Residue replacements at the interface between a nanobody and competence/damage-inducible protein A

The target was competence/damage-inducible protein A from Pseudomonadota, possibly one domain of it: MPGTRIKKEETHSMNPTAAVIIIGNEILSGRTEDTNISHIARRLSDVGIALIECRVVRDREDEIIEAVNALRTKYSYVFTTGGIGPTHDDITIPSLAKAFGVAVERNIQVESKLREHYASRTNASNLRMADFPAGASVVWHGEQFAPGCIMENVIVLAGLPRVMHIMLEAALPMLQHGQPTHTRQVDVWAYESQIAEGLETVQNQFPNLDIGSYPYKIDGRVGTALVARGTNAAEVEAAFDAISDMLANVGAEVRAA

The binder was a nanobody of 124 residues, which started as: QVQLVESGGSLVQPGGSLRLSCAASGRTDSIYAMGWFRQAPGKEREFVAAIIWSTGSTNYADSAKGRFTLSRDNTKNTVYLQMNSLKPDDTAVYYCAAMLYPGRHRREEGYDYWGQGTQVTVSS

This is the structural model for those sequences.
């Protein structure tokens, strides 16, 4: 029976999966454009963790709890961004503790660092950033600002991009990695509707790949980027060849790189 | 690789106490957390307790809270499950497990290495 290795530990190991929760009224109000999702997606792709789902929720306890509980049971990892600053609106940590049914605890080492950093400006608000769910691991990044944490499979990050980037880089080595994603792309001067049928046919030939189209417009001229993405480099190349053949058959003008 | 060996399982009377041990060997510096699970005849394996290797922080299943204490010997790569006030419902094979990466402590899927199990029988 040739199916003894159908699941195949080496050929069919699935990459770890992830979701992101953006906690931020400023994103939902349109006050701030989010850049955190794309950064996290790129960095996870580099280490072979598949980002599957993103949610944006308000800074409200019930919404944070619902999202965390829904996603942490579905994916290998859940990243949260936002809500860990010193203000009363920063409720991510107490909401997470409630989602896990644990107390919030002050981390002595983090508190000590915050008192040193703030000195005479130390107050109850900035010391709150030393509070974490009981059972969480503090993720030290070596910088002056308060660290994030990992609670089970939930990774807590800041909302401010520069701080979030540093926290993410400190957390990634602690996580299980997978196979990096391979990507091939060709841009054409055509509407999506002109290539959609052919692209669907290619997708059906390669059901394990993510094959997509992304429209663009440059100097008034409409085009489409065609992308094949997956963890098997040979399959990605074969799919790219099939896309190129399809484009030749429909007579699509390839955009010069 | 990590190898785990449980010991200490035996027959005890209701209300009694028992201490289980799990000795870890091999690449023990790669362990993120250790857990105990149990499986009674005809039932699914269920979570009992977990401890984060570096911090000693613990969490317990509801059935274990207040009765069981999980601890780590810092000088040996060994964890202990102290079980007090034992009940017939605690009868099961108890398994030690090691988690190499952050994950859901209560789910067996997060644990990469497992011991052979040790039998605990609480006589009725």
């Amino acid at each position: 029976m040739p199916g003894t290795r159908i699941k195949k530990e080496e050929t069919h190991s699935m990459n770890p999966t992830a979701a992101v929760i953006i906690i931020g009224n400023e994103i939902l109000s349109g006050r701030t454009e989010d850049t955190n999702i794309s950064h996290i997606a790129r960095r996870l792709s580099d280490v072979g963790i598949a980002l599957i789902e993103c949610r944006v929720v308000r800074d409200r306890e019930d919404e944070i709890i619902e999202a965390v509980n829904a996603l942490r049971t579905k994916y290998s990892y859940v990243f949260t961004t936002g809500g860990i600053g010193p203000t009363h609106d920063d409720i991510t940590i107490p909401s997470l503790a409630k989602a896990f049914g644990v107390a919030v605890e002050r981390n002595i080492q983090v508190e000590s660092k915050l008192r040193e950093h703030y000195a005479s400006r130390t107050n109850a608000s900035n010391l709150r950033m030393a509070d974490f769910p009981a059972g969480a691991s503090v993720v030290w990044h070596g910088e002056q600002f308060a660290p994030g944490c990992i609670m089970e499979n939930v990774i807590v990050l800041a909302g401010l991009p520069r701080v979030m980037h540093i926290m993410l880089e400190a957390a990634l080595p602690m996580l299980q990695h997978g196979q990096p994603t391979h990507t091939r792309q060709v841009d054409v001067w055509a509407y999506e509707s002109q290539i959609a049928e052919g692209l669907e046919t290619v997708q059906n030939q390669f059901p394990n790949l993510d094959i997509g189209s992304y429209p663009y417009k440059i100097d008034g001229r409409v085009g489409t980027a065609l992308v094949a993405r997956g963890t098997n480099a040979a399959e990605v190349e074969a799919a790219f060849d099939a896309i190129s053949d399809m484009l030749a058959n429909v007579g699509a003008e390839v955009r010069a790189a | 690789q990590v190898q785990l060996v449980e010991s200490g399982g035996s027959l005890v009377q209701p209300g009694g106490s028992l201490r289980l041990s799990c000795a870890a060997s091999g690449r023990t510096d790669s362990i993120y957390a250790m857990g105990w699970f149990r499986q009674a005849p005809g039932k699914e394996r269920e979570f009992v307790a977990a401890i984060i290797w570096s911090t000693g922080s613990t969490n317990y299943a509801d059935s274990a809270k207040g009765r069981f204490t999980l601890s780590r010997d810092n000088t040996k790569n060994t964890v202990y499950l102290q079980m007090n006030s034992l009940k017939p419902d605690d009868t099961a094979v108890y398994y030690c497990a090691a988690m190499l990466y952050p994950g859901r402590h209560r789910r067996e899927e997060g644990y990469d290495y497992w011991g052979q199990g040790t039998q605990v029988t609480v006589s009725s």

Both chains were numbered sequentially from their first residue, so the nanobody numbers follow no antibody scheme. Structures and outcomes alike came from a model's calculations; nothing was measured at the bench, and whether any of these designs really binds is unknown.

The site on the target combined several surfaces. Its helices contributed Arg72, Thr73, Pro173 and Met174, and its strands Tyr77, Glu105, Ile150 and Met151. Loops supplied Arg5, Tyr75, Ser76, the stretch from Ala134 to Ser137, and Glu152, Asn153, Leu175 and Gln176. The site therefore offered greasy side chains, exposed backbone and an acidic residue, Glu152. In the starting model, binder Tyr32 (CDR1) hydrogen-bonded to target Ser137, and binder Ser57 (CDR2) to the backbone of target Gly135. The CDR3 loop, from Tyr101 to His105, covered Ile150, Leu175, Gln176, Glu152, Asn153 and Thr73.

The first mutant carried three CDR3 replacements: Pro102 to Ala, His105 to Val and Gly110 to Glu. Pro102 had rested on target Ile150 and Leu175, and His105 on Glu152, while Gly110 had no lasting contact. Predicted binding was improved, and the mutant became the current lead. Ala102 kept its contact with Ile150 and gained a backbone-to-backbone hydrogen bond with Met174; Val105 still lay against Glu152, and Glu110 touched nothing lasting. Alanine's backbone is less restricted than proline's, which may have helped the new bond form, but the three replacements were not separated.

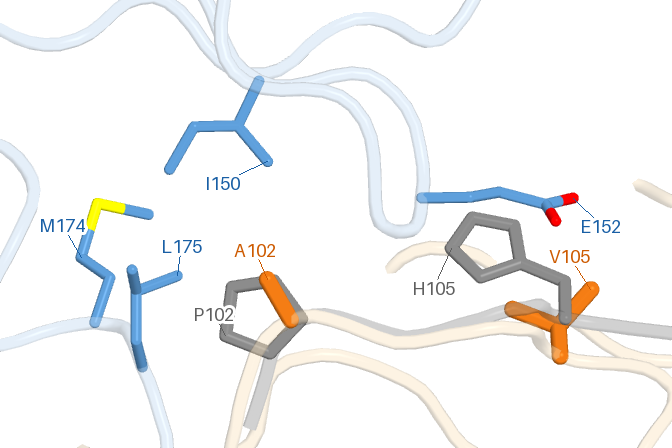
Close-up of Pro102 to Ala and His105 to Val with target residues Ile150, Glu152, Met174 and Leu175; the old side chains are gray, the new ones orange and the target's residues blue. In every panel, a dashed line is a polar contact in that particular model; only those that persist from model to model count as bonds in the text.

The next mutant combined Ile52 to Tyr in CDR2 with Leu100 to Thr in CDR3. Ile52 had made only marginal contact with target Gly135 and Ser137, and Leu100 had none that lasted. The pair was computed to be favorable and was carried forward as the current lead. Tyr52 lay over Gly135 and Glu152 and hydrogen-bonded to Glu152, whereas Thr100 remained without a lasting contact. A plausible reason is that tyrosine brought both an aromatic surface and a polar group to a place where isoleucine had offered neither.

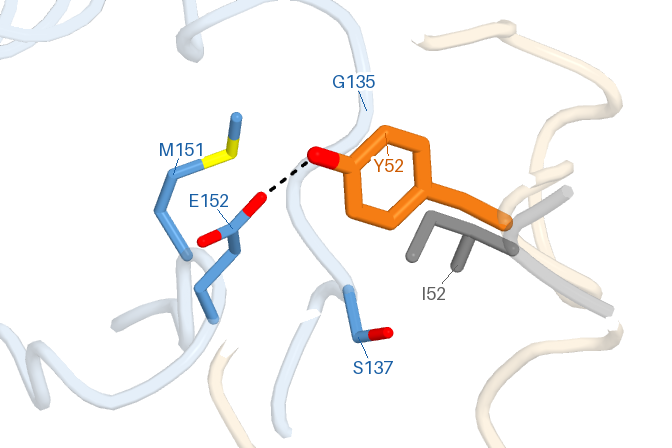
Close-up of Ile52 to Tyr with target residues Gly135, Ser137, Met151 and Glu152.

Tyr32 to Ala and Arg104 to Leu were then tried together. In the current lead, Tyr32 lay against target Glu152 and hydrogen-bonded to its backbone. Arg104 hydrogen-bonded to the backbone of Arg72 and Tyr75 and rested on Asn153. Predicted binding was greatly reduced, and the current lead stood. The model no longer placed the nanobody reliably, so no new contacts could be read. Both replacements removed polar side chains that had been in use, which may have contributed, though their shares could not be told apart.

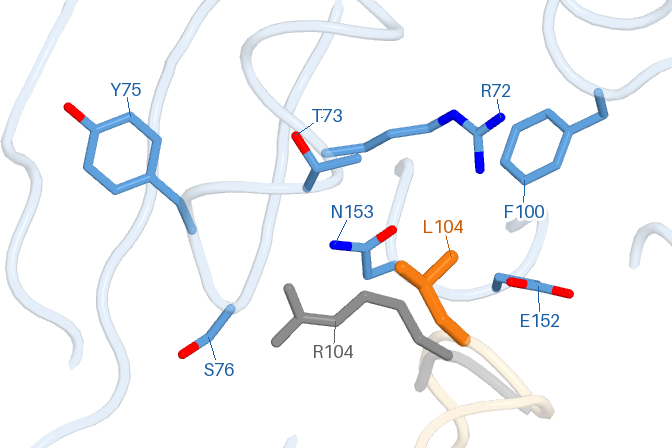
Close-up of Arg104 to Leu, with the variant laid onto the earlier design's pose, and target residues Arg72, Thr73, Tyr75, Ser76, Phe100, Glu152 and Asn153.

Another mutant placed tyrosine at three CDR3 positions: Ala102, Arg104 and Asp112. Ala102 held the backbone bond with target Met174, Arg104 had the contacts just described, and Asp112 only grazed Thr4 and Arg5. This combination was computed to be strongly unfavorable and was not kept. Again the binding position was unreliable, leaving no new contacts to interpret. Crowding from the larger side chain at 102 was one possible cause, and loss of the arginine's charge at 104 another.

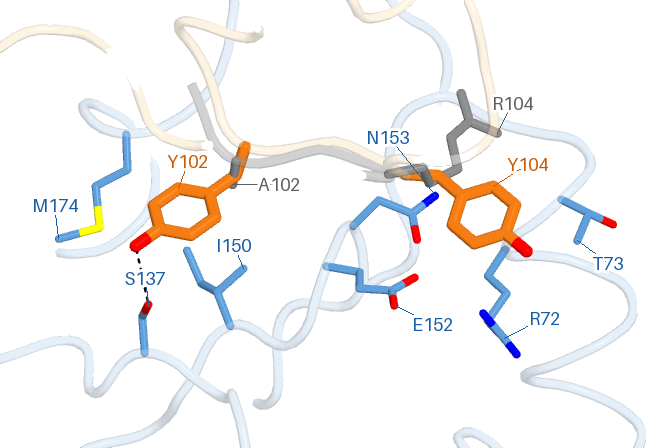
Close-up of Ala102 to Tyr and Arg104 to Tyr with target residues Arg72, Thr73, Ser137, Ile150, Glu152, Asn153 and Met174.

Glu108 to Pro was a single replacement in CDR3, at a residue without a lasting contact with the target. Predicted binding was essentially unchanged, and the current lead was retained. Pro108 also stayed clear of the target, which fits the neutral result.

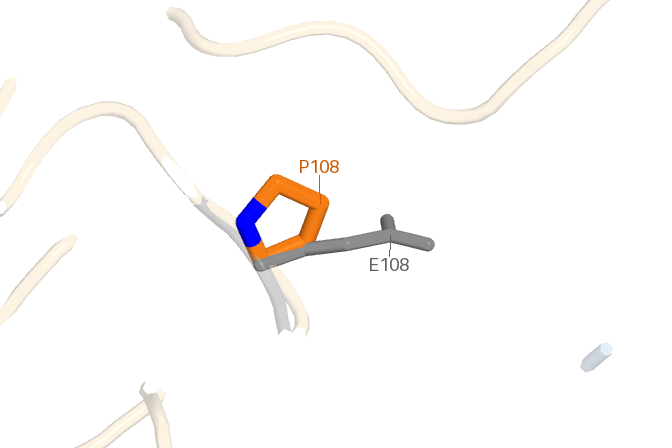
Close-up of Glu108 to Pro, where no target residue is close enough to be drawn.

Arg104 to Tyr was next made alone, again removing the side chain that hydrogen-bonded to the backbone of target Arg72 and Tyr75 and lay on Asn153. Predicted binding was greatly reduced, so the current lead was unchanged. No dependable binding position was modelled. Here the effect belonged to one replacement: tyrosine, although large and partly polar, did not substitute for arginine, perhaps because it lacks the long, charged side chain.

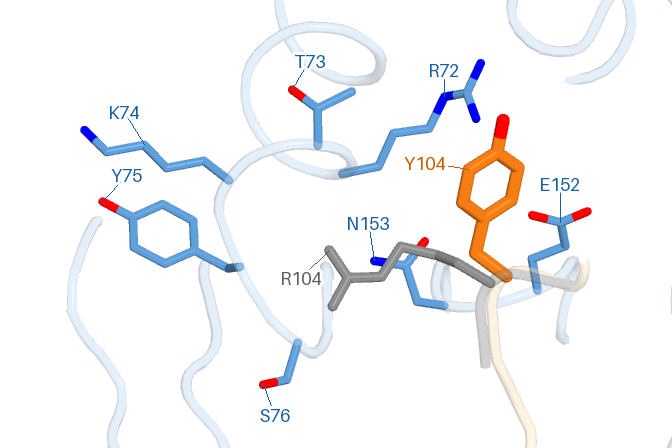
Close-up of Arg104 to Tyr, with the variant laid onto the earlier design's pose, and target residues Arg72, Thr73, Lys74, Tyr75, Ser76, Glu152 and Asn153.

A gentler change at that position, Arg104 to Lys, was paired with Tyr111 to Arg. Arg104 had the same contacts as before, and Tyr111 had none that lasted. The pair was computed to be unfavorable, though less severely than the tyrosine replacement, and was set aside. Lys104 reproduced every listed contact of the arginine, and Arg111 made none. Elsewhere, binder Arg107 lost its hydrogen bond to the backbone of target Thr73, which may have contributed; the contacts at 104 did not explain the decline.

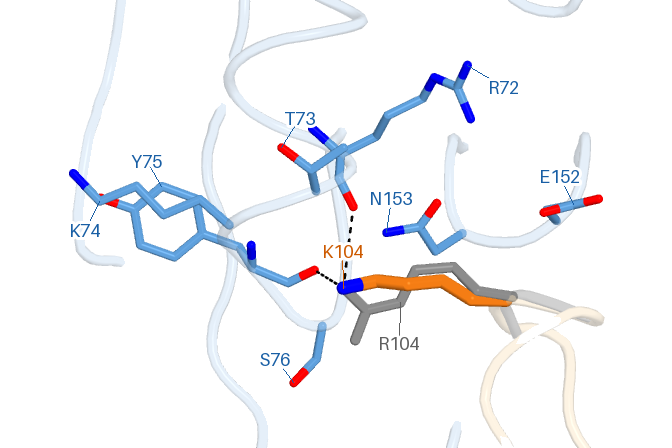
Close-up of Arg104 to Lys with target residues Arg72, Thr73, Lys74, Tyr75, Ser76, Glu152 and Asn153.

Tyr101 to Ile was a single replacement in CDR3, where the tyrosine lay against target Leu175 and Gln176. Predicted binding was greatly reduced, and the current lead remained in place. Ile101 still touched both residues, but in CDR2 Ser54 lost its hydrogen bond to Ser137 and Ser57 its bond to the backbone of Gly135. The loss of the aromatic ring probably mattered, although the local contacts alone did not show why the drop was so large.

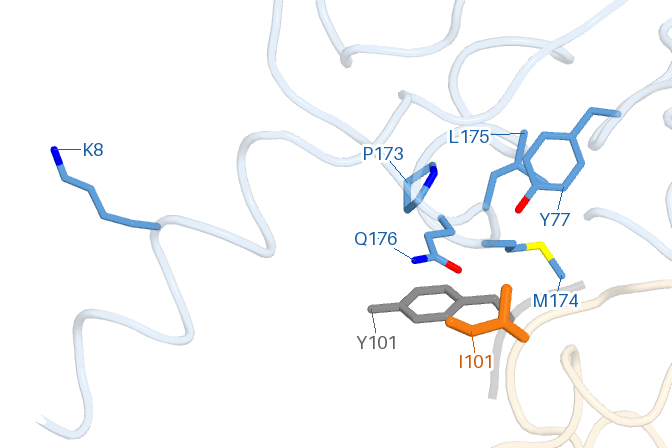
Close-up of Tyr101 to Ile with target residues Lys8, Tyr77, Pro173, Met174, Leu175 and Gln176.

Tyr32 to Leu returned to CDR1 as a single replacement. Tyr32 still lay against target Glu152 and hydrogen-bonded to its backbone. Predicted binding was improved, and this mutant became the current lead. Leu32 gave up those contacts and lay against Met174 instead, while Tyr52 reached Met151, Thr55 hydrogen-bonded to the backbone of Gly135, and Ser54 exchanged its bond to Ser137 for one to the backbone of Ala136. A nonpolar side chain beside methionine is a reasonable explanation.

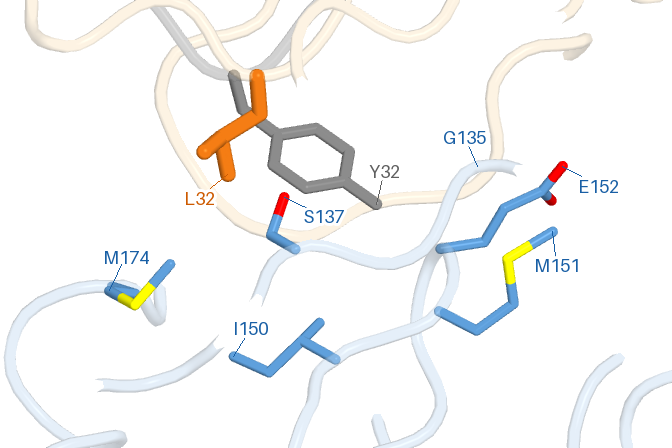
Close-up of Tyr32 to Leu with target residues Gly135, Ser137, Ile150, Met151, Glu152 and Met174.

In CDR2, Tyr52 to Arg was combined with Ser57 to Gly. Tyr52 covered target Gly135, Met151 and Glu152 and hydrogen-bonded to Glu152; Ser57 hydrogen-bonded to the backbone of Gly135. The outcome was a large reduction in predicted binding, and the current lead was kept. Arg52 still lay on Gly135 and Glu152 but lost Met151 and the hydrogen bond, and Gly57 had no lasting contact. Glycine has no side chain with which to replace serine's bond, but the two losses could not be weighed separately.

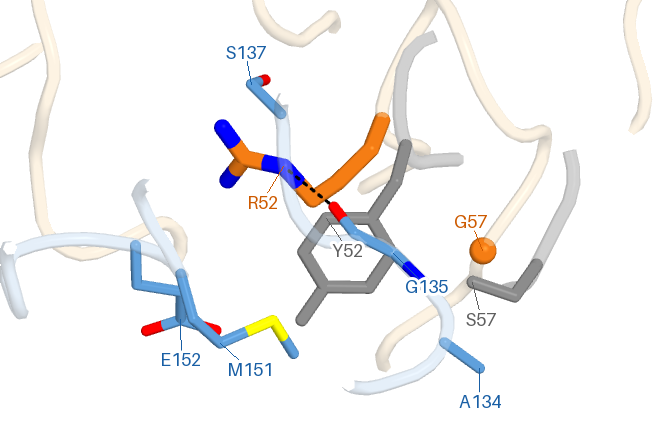
Close-up of Tyr52 to Arg and Ser57 to Gly with target residues Ala134, Gly135, Ser137, Met151 and Glu152.

Tyr52 to Pro was tried with Val105 to Ala. The tyrosine had the contacts just given, and Val105 lay against target Glu152. Together they were computed to be strongly unfavorable and were not carried forward. Pro52 touched only Gly135, Ala105 merely skimmed Glu152, and Ser57 lost its bond to the backbone of Gly135. Both new side chains were smaller, which may explain the thinner contact.

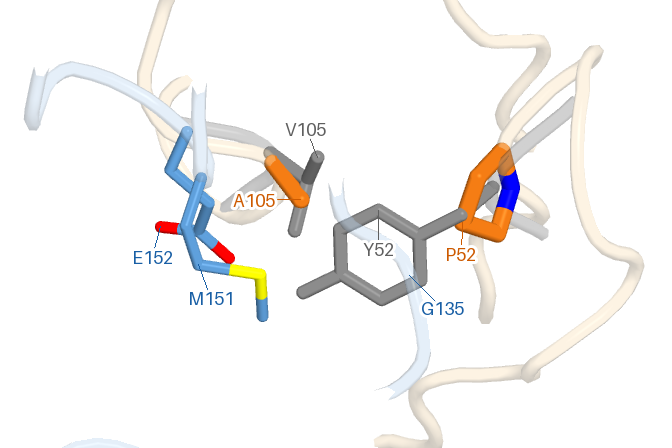
Close-up of Tyr52 to Pro and Val105 to Ala with target residues Gly135, Met151 and Glu152.

A further mutant joined Thr55 to His, Ser57 to Leu and Ala102 to Phe. Thr55 and Ser57 both hydrogen-bonded to the backbone of target Gly135, and Ala102 combined contact with Ile150 and the backbone bond with Met174. Predicted binding was greatly reduced, leaving the current lead as it was. His55 kept its contacts, but Leu57 only brushed Ala134. Phe102 gained contact with Ser137 and Met174, yet the nanobody shifted, and Leu32 and Tyr52 lost contacts with Met174, Gly135 and Met151. The bulk of phenylalanine may have forced the shift, though the replacements were not tested apart.

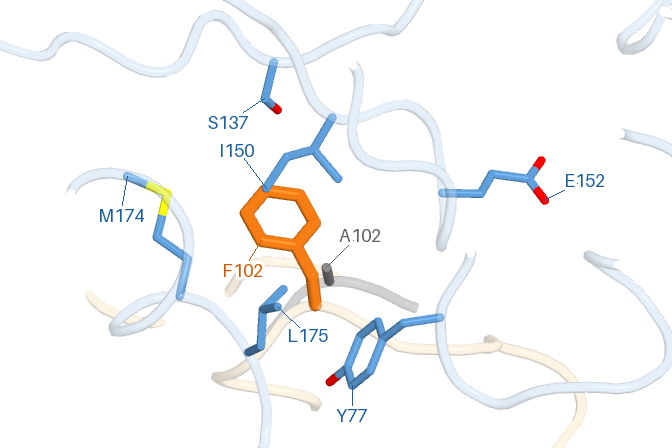
Close-up of Ala102 to Phe with target residues Tyr77, Ser137, Ile150, Glu152, Met174 and Leu175.

Ala102 to Ser, Arg104 to Glu and Tyr111 to Asn followed in one mutant. Ala102 and Arg104 had their established contacts, and the backbone of Tyr111 now hydrogen-bonded to target Arg5. The set was computed to be strongly unfavorable, and the current lead stayed. No trustworthy binding position emerged. Reversing the charge at 104 was a likely contributor, but the other two replacements could not be excluded.

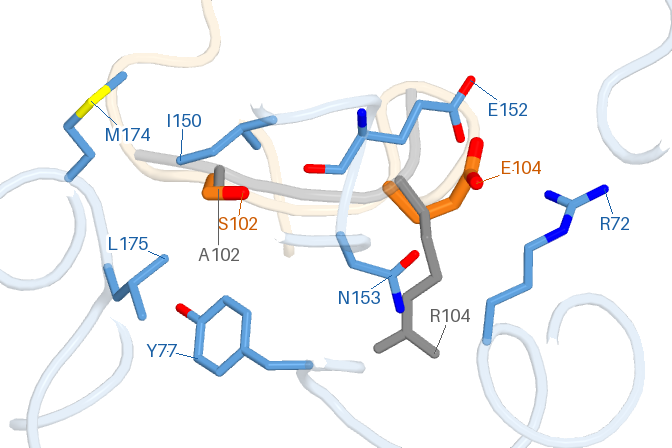
Close-up of Arg104 to Glu and Ala102 to Ser, with the variant laid onto the earlier design's pose, and target residues Arg72, Tyr77, Ile150, Glu152, Asn153, Met174 and Leu175.

Tyr52 to Ile was paired with Glu110 to Leu. Tyr52 still spanned target Gly135, Met151 and Glu152, while Glu110 had no lasting contact. Predicted binding fell sharply, and the pair was rejected. Ile52 touched only Gly135, Leu110 touched nothing lasting, and the nanobody shifted, losing hydrogen bonds from Ser54, Thr55 and Arg104 to the target's backbone. Isoleucine could not supply tyrosine's hydrogen bond to Glu152, which may be part of the reason.

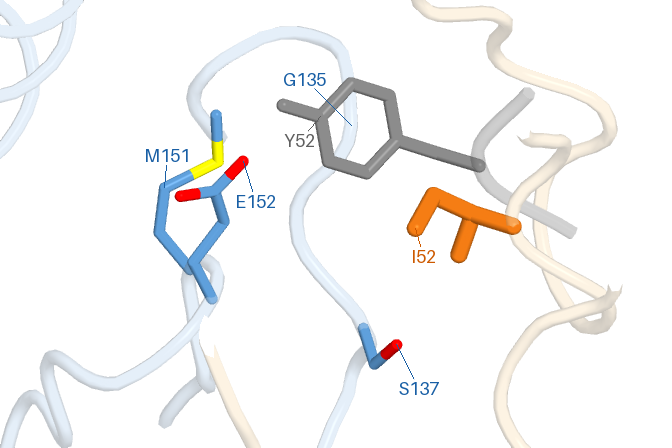
Close-up of Tyr52 to Ile with target residues Gly135, Ser137, Met151 and Glu152.

Ser57 to Phe was combined with Tyr101 to Leu. Ser57 hydrogen-bonded to the backbone of target Gly135, and Tyr101 lay against Met174, Leu175 and Gln176. The result was a large loss of predicted binding, and the current lead was not replaced. The model gave no reliable binding position. Phenylalanine could not offer serine's polar group, and leucine lacked the aromatic ring; either change may have contributed.

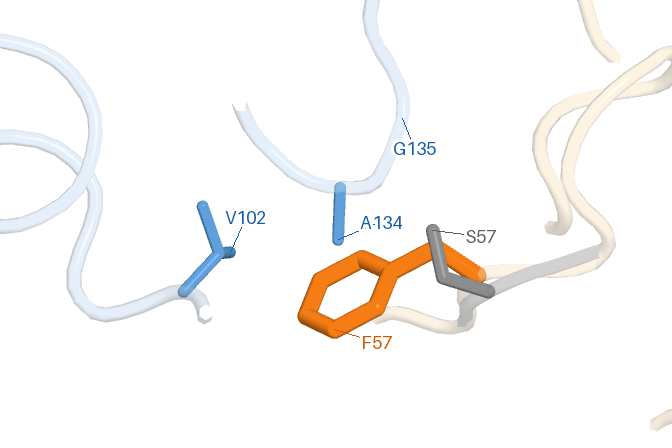
Close-up of Ser57 to Phe, with the variant laid onto the earlier design's pose, and target residues Val102, Ala134 and Gly135.

The overall best was therefore the Tyr32 to Leu mutant, which also carried Ile52 to Tyr, Leu100 to Thr, Pro102 to Ala, His105 to Val and Gly110 to Glu. Its predicted binding was greatly improved over the starting design: QVQLVESGGSLVQPGGSLRLSCAASGRTDSILAMGWFRQAPGKEREFVAAIYWSTGSTNYADSAKGRFTLSRDNTKNTVYLQMNSLKPDDTAVYYCAAMTYAGRVRREEEYDYWGQGTQVTVSS

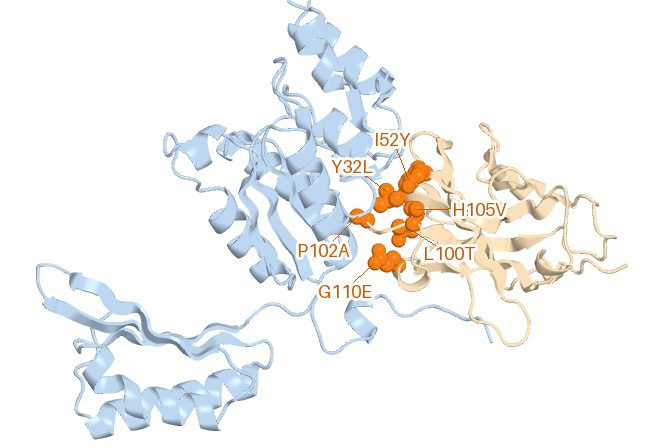
The whole final complex, with the target in pale blue, the binder in pale orange and the side chains that differ from the start as orange spheres.

Taken together, the predictions favored a binder that met this target with a nonpolar side chain at 32, beside target Met174, and an aromatic, hydrogen-bonding one at 52, over Gly135, Met151 and Glu152. Arginine, proline and isoleucine at 52 all accompanied large losses, though always with a second replacement. Small polar side chains at 54, 55 and 57 suited the exposed backbone of Gly135 and Ala136; glycine, leucine and phenylalanine at 57 fared poorly, again only in combinations. In CDR3, the predictions favored tyrosine at 101, against Met174, Leu175 and Gln176, and isoleucine alone was costly there. They favored alanine at 102, where the bulkier tyrosine and phenylalanine and the polar serine all appeared in losing combinations. Arginine at 104 was the clearest requirement: tyrosine alone was enough for a large loss, and even lysine, in a pair, did less well. Valine at 105 was compatible with Glu152, but its own benefit was not isolated. Position 108, away from the target, tolerated proline. The predictions thus advised against removing the side chains at 52, 101 and 104, and against adding bulk at 57 or 102 without testing each replacement alone.